Designing a minibinder against a Sphingobacterium GIN domain protein

A site built largely from β-strands poses a double chemical problem. Its exposed backbone amides and carbonyls need hydrogen-bond partners in the proper geometry, while its side chains, some oily and some polar, need compatible neighbours to replace the water they lose. The target here is such a case: the auto-transporter adhesin head GIN domain-containing protein from Sphingobacterium, of which the sequence below may be a single domain. All structures are modelled, and every statement about binding is a prediction drawn from them rather than a measurement.

Target sequence: MKLFSVFLFFIALQSCTVQRIGKKEKGSLYINTSIPAHSSLAISTEDASPFSIETKKSSTGRLKILNESEEIEMEKDKTFTLNVNQKGNIVFLNQSDQGTNIQLRVYNHTSKIIQKTNLIH

Starting minibinder, 68 residues: MSKKLKIEISISVKSPDDIDEAWKIAEKIKEILIKIAEENGFNVLQDTVYYYDDGNTVYLILILERKQ

A model of the two together, with the target as the first chain:
């Protein structure tokens, strides 16, 4: 009974890392972050509202963008501009063995931005 | 079991014109802290630097987890 509760707590804490960033709801939010090997990075709005994102990968590591029904392979140094409408959530997927850095500009958002990293394997 | 540690650092400038310099400093601090963390038995789960374009502050967030 008590062990069951502790077990669920540890699983939840180990499965993802959630940060709330962007305390302002106006202007552009610039983010530079890493996506570890075999991990995904989700960018979302706290209230699931729509937003826009400009993103660029500055390294040769492979990343895919999952946005609504689209799957986009990122190219090094190419800027992708996307509207995130469905549930206010976009995912960057790193299925490779190497961590990869990305640059993001988040704009047109009306609520706080959440950054969440999940391990895939 | 492992614990997660969060480090938050902010660097403020007087003028928004100096935000790029604050960004460079934050990135350097991040590199140093990552090196120290790894040398002391931590894995780095997140390393985020961010700022708003109309603000005067750059934020650095590190999430660390002690290796077992």
């Amino acid at each position: 009974m008590k062990l069951f509760s502790v077990f669920l707590f540890f699983i939840a804490l180990q499965s993802c890392t959630v940060q709330r960033i962007g305390k302002k709801e106006k202007g552009s939010l610039y983010i530079n972050t890493s996506i570890p090997a075999h991990s995904s990075l989700a960018i979302s709005t706290e209230d699931a509202s729509p937003f826009s994102i400009e993103t660029k990968k500055s390294s040769t590591g492979r990343l895919k963008i999952l946005n609504e029904s689209e799957e986009i392979e990122m190219e090094k140094d190419k800027t992708f501009t996307l509207n995130v409408n469905q549930k206010g959530n976009i995912v960057f997927l790193n299925q490779s063995d190497q961590g990869t850095n990305i640059q993001l500009r988040v704009y047109n958002h009306t609520s706080k931005i959440i950054q969440k990293t999940n391990l895939i394997h | 079991m492992s614990k997660k540690l969060k480090i938050e650092i902010s660097i403020s400038v007087k003028s928004p014109d100096d935000i790029d310099e604050a960004w460079k400093i934050a990135e350097k601090i991040k590199e140093i802290l990552i090196k120290i963390a790894e040398e002391n038995g931590f894995n780095v789960l997140q390393d985020t630097v961010y700022y708003y374009d109309d603000g005067n502050t750059v934020y650095l967030i590190l999430i660390l987890e002690r290796k077992q």

In the starting model, the binder's second strand runs alongside target residues S28 to S34. Binder V49, Y51 and D53 pair through their backbones with target N32, Y30 and S28, respectively, while binder Y50 lies against target I21, L29 and I31. Each candidate carries one substitution and is compared with the working design, the best so far, which is initially this starting sequence.

(1) V49L is expected to leave affinity about the same and is not kept. Valine and leucine both let this position in the binder's second strand hydrogen-bond to the backbone of target N32. The bond from binder E27 to N32 disappears, apparently at little cost.

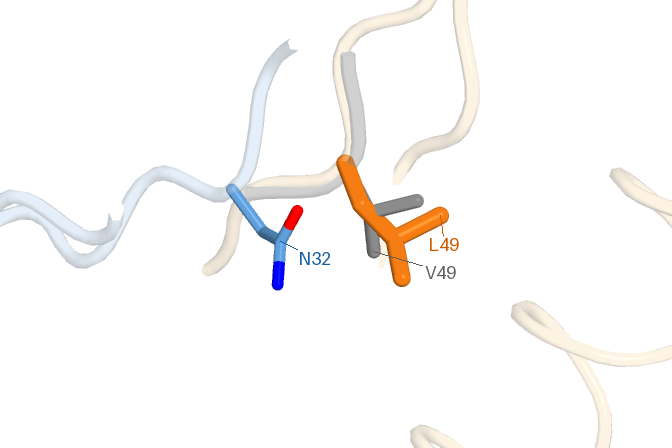
V49L beside target N32, with the old side chain in gray, the new one in orange and the target residue in blue. Each close-up shows one of several predicted models, with close polar atoms joined by dashes; some don't hold up in repeat predictions, and the text doesn't count them.

(2) S12A makes no appreciable difference to predicted affinity, so serine stays. Neither residue holds a lasting contact with the target from this position in the first strand. Elsewhere, binder Y52 and D54 lose side-chain contacts with target K24, and binder I63 leaves target Q19, suggesting that these interactions contribute little.

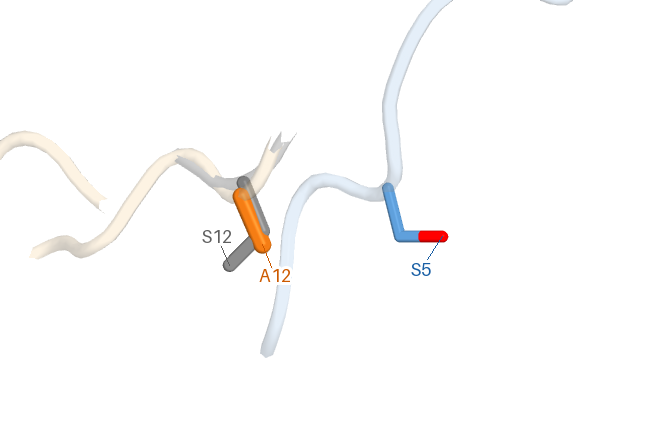
S12A near target S5, with the old binder superimposed on the new pose.

(3) With D54N, expected affinity is essentially unchanged, and the working design stands. The aspartate in this binder loop forms a salt bridge with target K24, whereas the neutral asparagine hydrogen-bonds to the backbone of target K26. One polar interaction may simply compensate for the other.

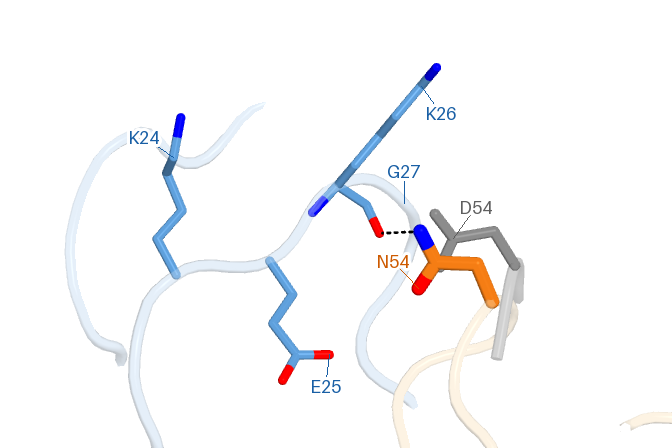
D54N with target K24, E25, K26 and G27.

(4) Y51L is expected to reduce affinity greatly and is rejected. The tyrosine, in the binder's second strand, both pairs with the backbone of target Y30 and rests against that residue. With leucine the binder cannot be placed reliably, so its new contacts are unknown. A plausible inference is that the broad aromatic ring supports the strand pairing in a way that a smaller aliphatic group cannot.

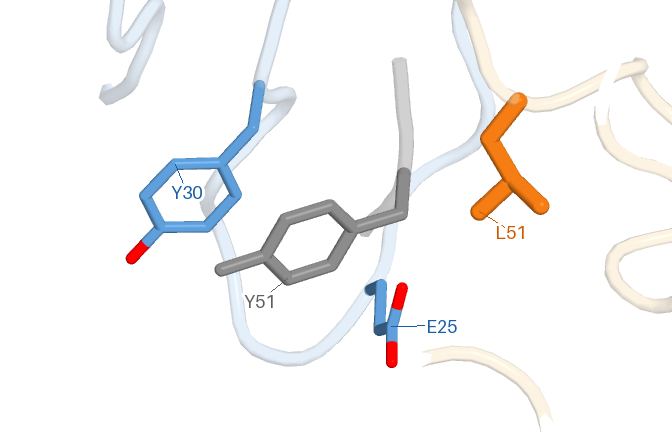
Y51L with target E25 and Y30.

(5) I63K has little effect on predicted affinity and is set aside. Isoleucine in the binder's third strand leans on target Q19, while lysine only grazes target C16 to Q19. Tolerance of a charge suggests that this position is not tightly buried in the current complex.

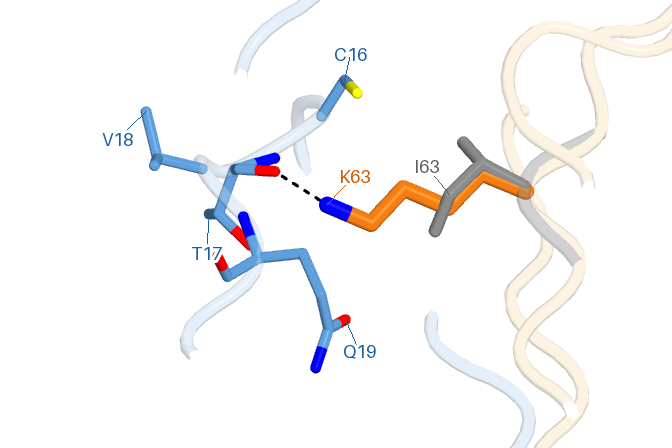
I63K near target C16, T17, V18 and Q19, with the old binder overlaid on the new pose.

(6) M1E is expected neither to enhance nor to reduce affinity, and methionine remains. The binder's N-terminal residue has no persistent target partner in either form, which probably explains why an added negative charge matters so little.

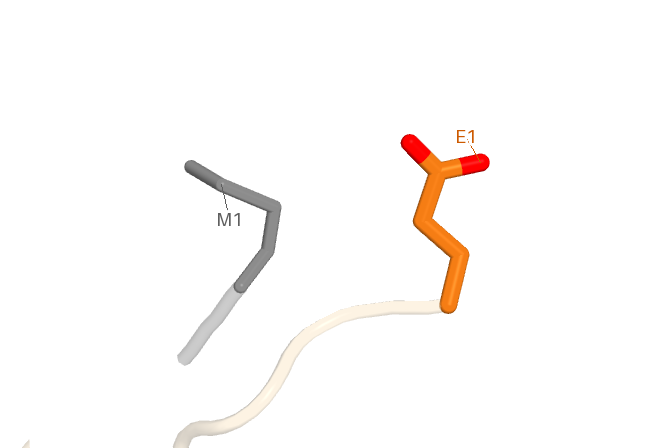
M1E, with the old binder overlaid on the new pose and no target residue near enough to draw.

(7) For E27S, predicted affinity holds level, and the substitution is not adopted. Glutamate reaches from the binder's first helix to hydrogen-bond with target N32, a contact the shorter serine loses. Binder D47 and Y52 settle against target S34 and K23, respectively, while side-chain contacts with target K24 lapse. These gains and losses may offset one another.

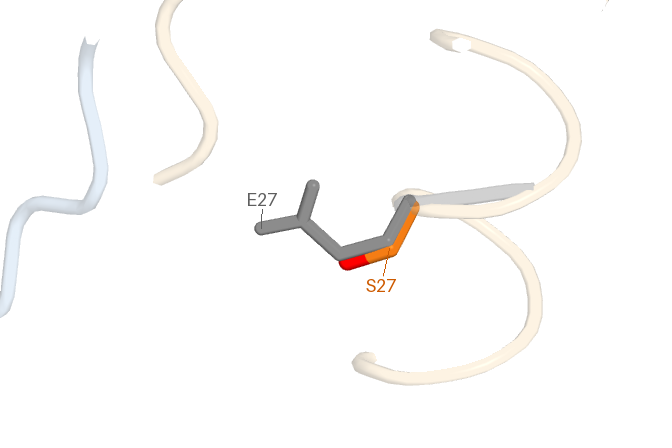
E27S, with the old binder superimposed on the new pose and no target residue within drawing range.

(8) Q46N leaves expected affinity much as it was, so glutamine is retained. Shortening this side chain in the second strand trades contact with target Q19 for glancing approaches to target T33, Q115 and T117. Binder T48 also stops resting against Q115. Neither lost contact appears decisive.

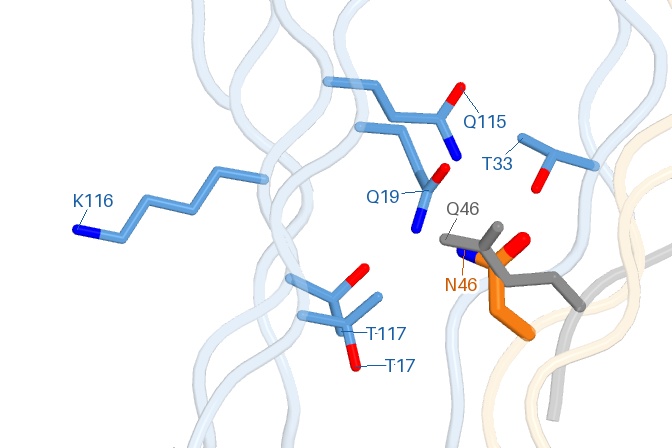
Q46N among target T17, Q19, T33, Q115, K116 and T117.

(9) D47W is expected to enhance affinity greatly and enters the working design. Aspartate at this position in the second strand hydrogen-bonds with target T33 and S34. Tryptophan still bonds to both through its backbone, now pairs with the main chain of S34, and lies across target N32, T33, S34 and N101. Binder Q46 gains a bond to the S34 backbone, although some contacts with target Q19, K24 and Q115 are lost. The large indole probably helps by covering surface that aspartate cannot, perhaps shielding the interstrand hydrogen bonds from water.

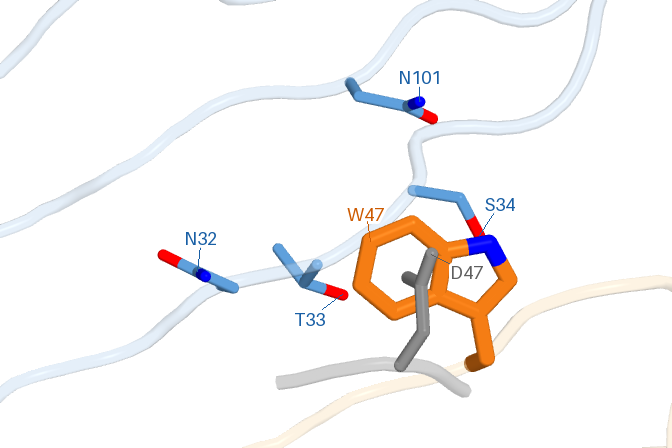
D47W with target N32, T33, S34 and N101.

(10) S10K, made on the design that now carries W47, is predicted to be neutral for affinity and is not kept. Serine in the binder's first strand only brushes target V6 and F7. Lysine extends that light contact to target S5 without finding a firm partner.

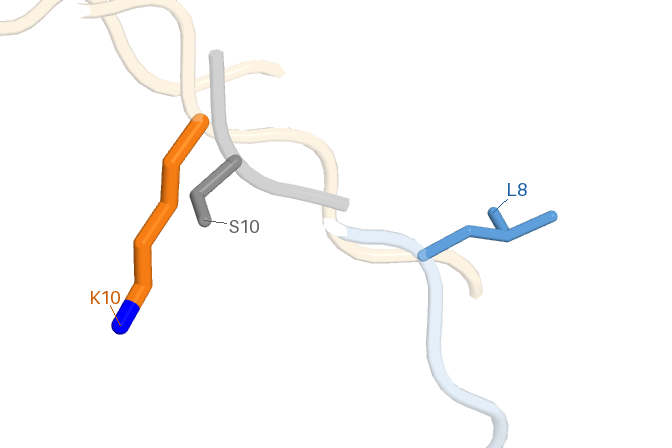
S10K near target L8.

(11) I9R brings no clear change in expected affinity, and isoleucine stays. In the working design this residue of the first strand sits against target F7, whereas arginine makes no sustained contact. The hydrophobic contact therefore seems to be worth little in this arrangement.

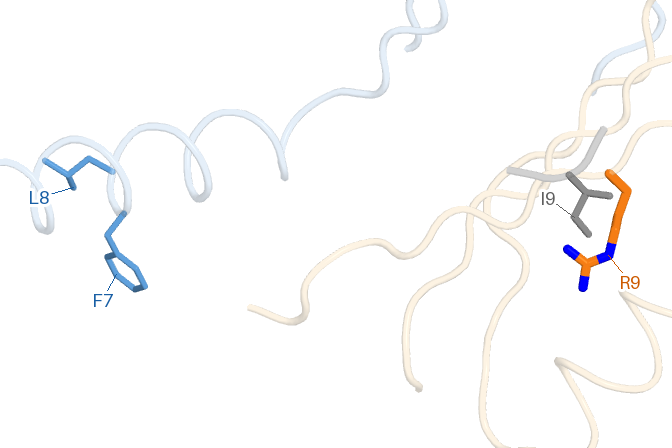
I9R with target F7 and L8.

(12) Y52H is expected to preserve affinity without enhancing it and is passed over. The tyrosine, at the end of the second strand, currently bonds to the backbone of target K23 and touches target K23, E25 and L29. Histidine keeps the hydrogen bond and lies against target G22 and L29, so a smaller polar ring appears able to do similar work.

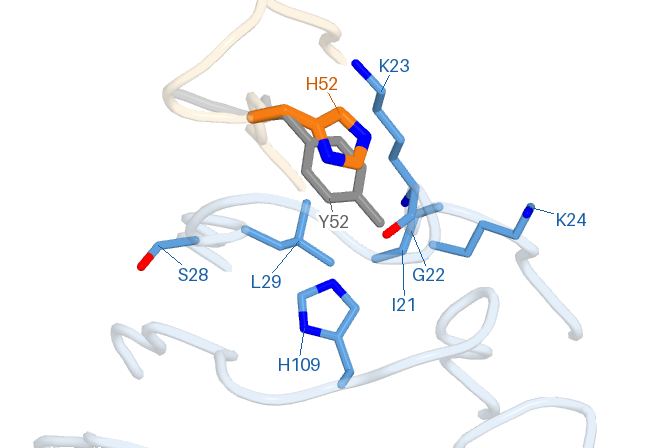
Y52H among target I21, G22, K23, K24, S28, L29 and H109.

(13) With I61E, predicted affinity is about the same, and the working design is unaltered. Neither isoleucine nor glutamate engages the target consistently from this position in the third strand, which fits the indifference to so different a side chain.

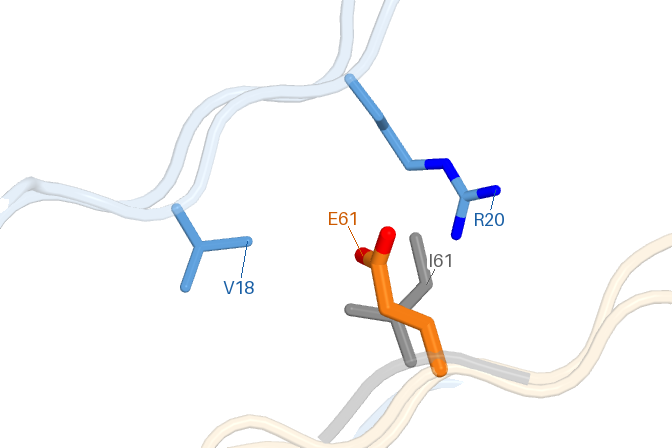
I61E near target V18 and R20.

(14) S2T has no notable effect on expected affinity and is dropped. Serine in the binder's N-terminal loop lacks a stable partner, and threonine merely skims target Q14 and S15. Binder W23 loses its contact with target N32 without evident penalty.

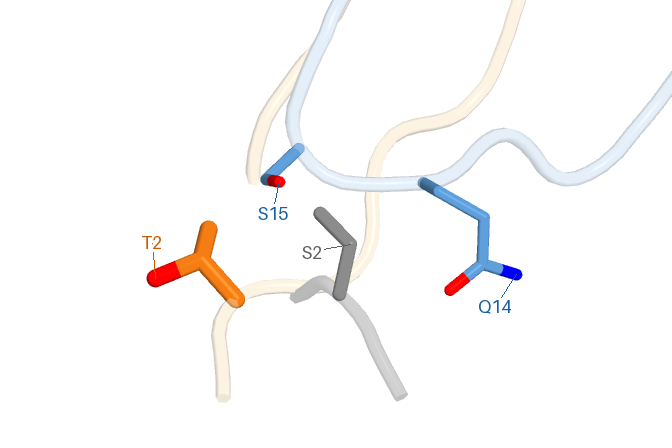
S2T near target Q14 and S15.

(15) E8V is expected to enhance affinity and joins D47W in the working design. Glutamate in the binder's first strand hardly meets target L8 and F9, but valine forms a backbone hydrogen bond with F9. The pairing spreads along the strand: binder K4 bonds with target L13, binder S12 bonds with target F4, and binder V13 rests against target K2. Contacts from binder W23 to target N32 and from binder D53 to target G27 are lost. Because the new hydrogen bonds involve the main chain, valine probably acts indirectly, by favoring an extended strand and removing a charge beside a hydrophobic stretch of the target.

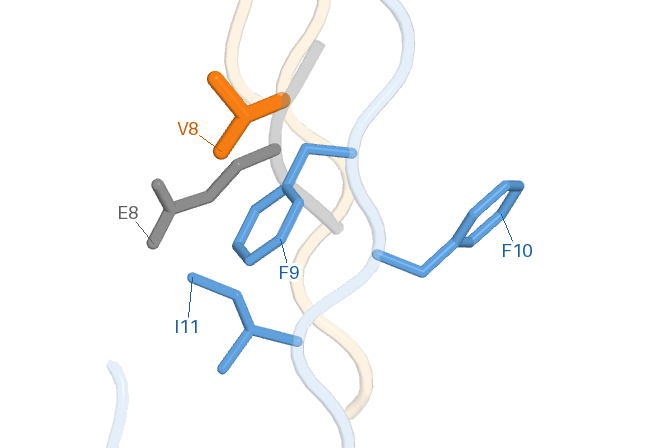
E8V with target F9, F10 and I11.

(16) I7S is expected to reduce affinity, so isoleucine is retained. This residue of the first strand lies against target F10, and serine loses that contact. The backbone bonds from binder K4 to target L13 and from binder K6 to target I11 also go, as does the bond from K6 to target Q19. New contacts with target T17 and G27 evidently do not compensate. The hydrophobic, β-branched side chain seems to hold this end of the pairing together.

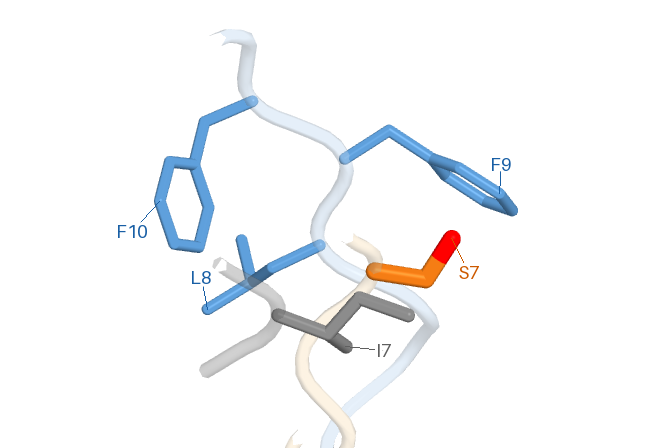
I7S with target L8, F9 and F10.

(17) For T48Q, a large reduction in affinity is expected, and the candidate is discarded. Like threonine, glutamine at this position in the second strand hydrogen-bonds to target T33 and Q115 and rests against T33, so the local contacts do not explain the result. The binder shifts, however, gaining a salt bridge from its D20 to target R20 while its K4 and K6 lose their bonds to target L13, I11 and Q19. The longer side chain may satisfy the same partners only by displacing the binder.

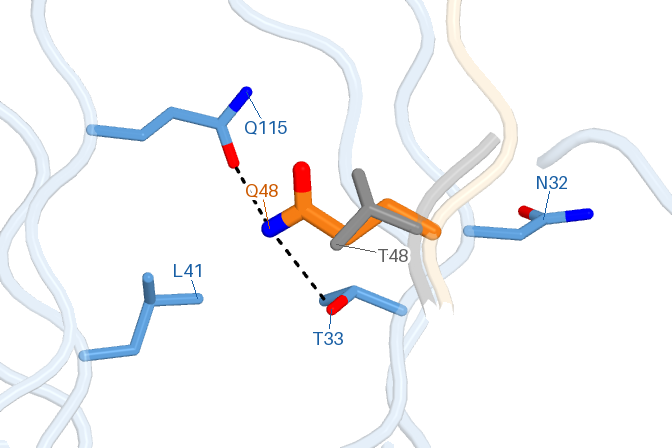
T48Q with target N32, T33, L41 and Q115, the old binder being superimposed on the new pose.

The best design overall carries E8V and D47W. Its modelled interface is confident, and its predicted affinity is far higher than that of the starting design.

Final sequence: MSKKLKIVISISVKSPDDIDEAWKIAEKIKEILIKIAEENGFNVLQWTVYYYDDGNTVYLILILERKQ

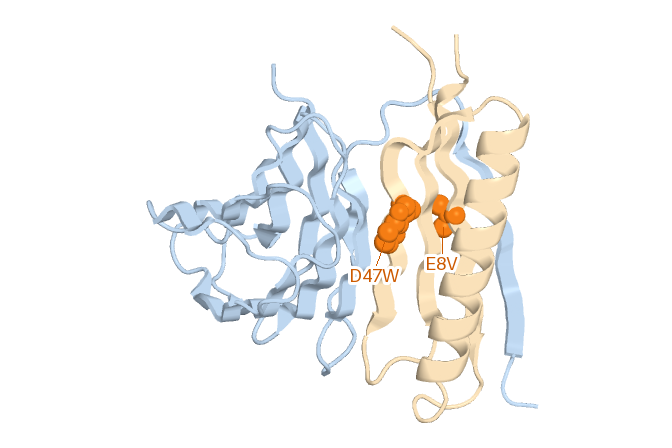
The whole final complex, with the target in pale blue, the binder in pale orange and the side chains introduced by E8V and D47W as orange spheres.

The predictions favor a binder that pairs its backbone with two stretches of this target. Along target S28 to S34, binder positions 47 to 53 carry the interface. The preferred side chains are a large aromatic at 47, a compact threonine at 48 facing target T33 and Q115, and tyrosine at 51 against target Y30. Binder Y50 covers a hydrophobic patch, though no substitution tests it, while position 49 accepts leucine and position 52 accepts histidine. Along target K2 to L13, the models favor hydrophobic, β-branched residues at binder positions 7 and 8, with isoleucine against target F10 and valine paired with target F9.

The choices to avoid, on these predictions, are serine at binder position 7, glutamine at 48, leucine at 51, and the original acidic residues at 8 and 47. The binder's N-terminus and the polar contacts of E27 and D54 appear to matter little. Tolerance at binder positions 9, 10, 12, 61 and 63 deserves more caution, because those substitutions precede E8V and all of these positions touch the target in the final model.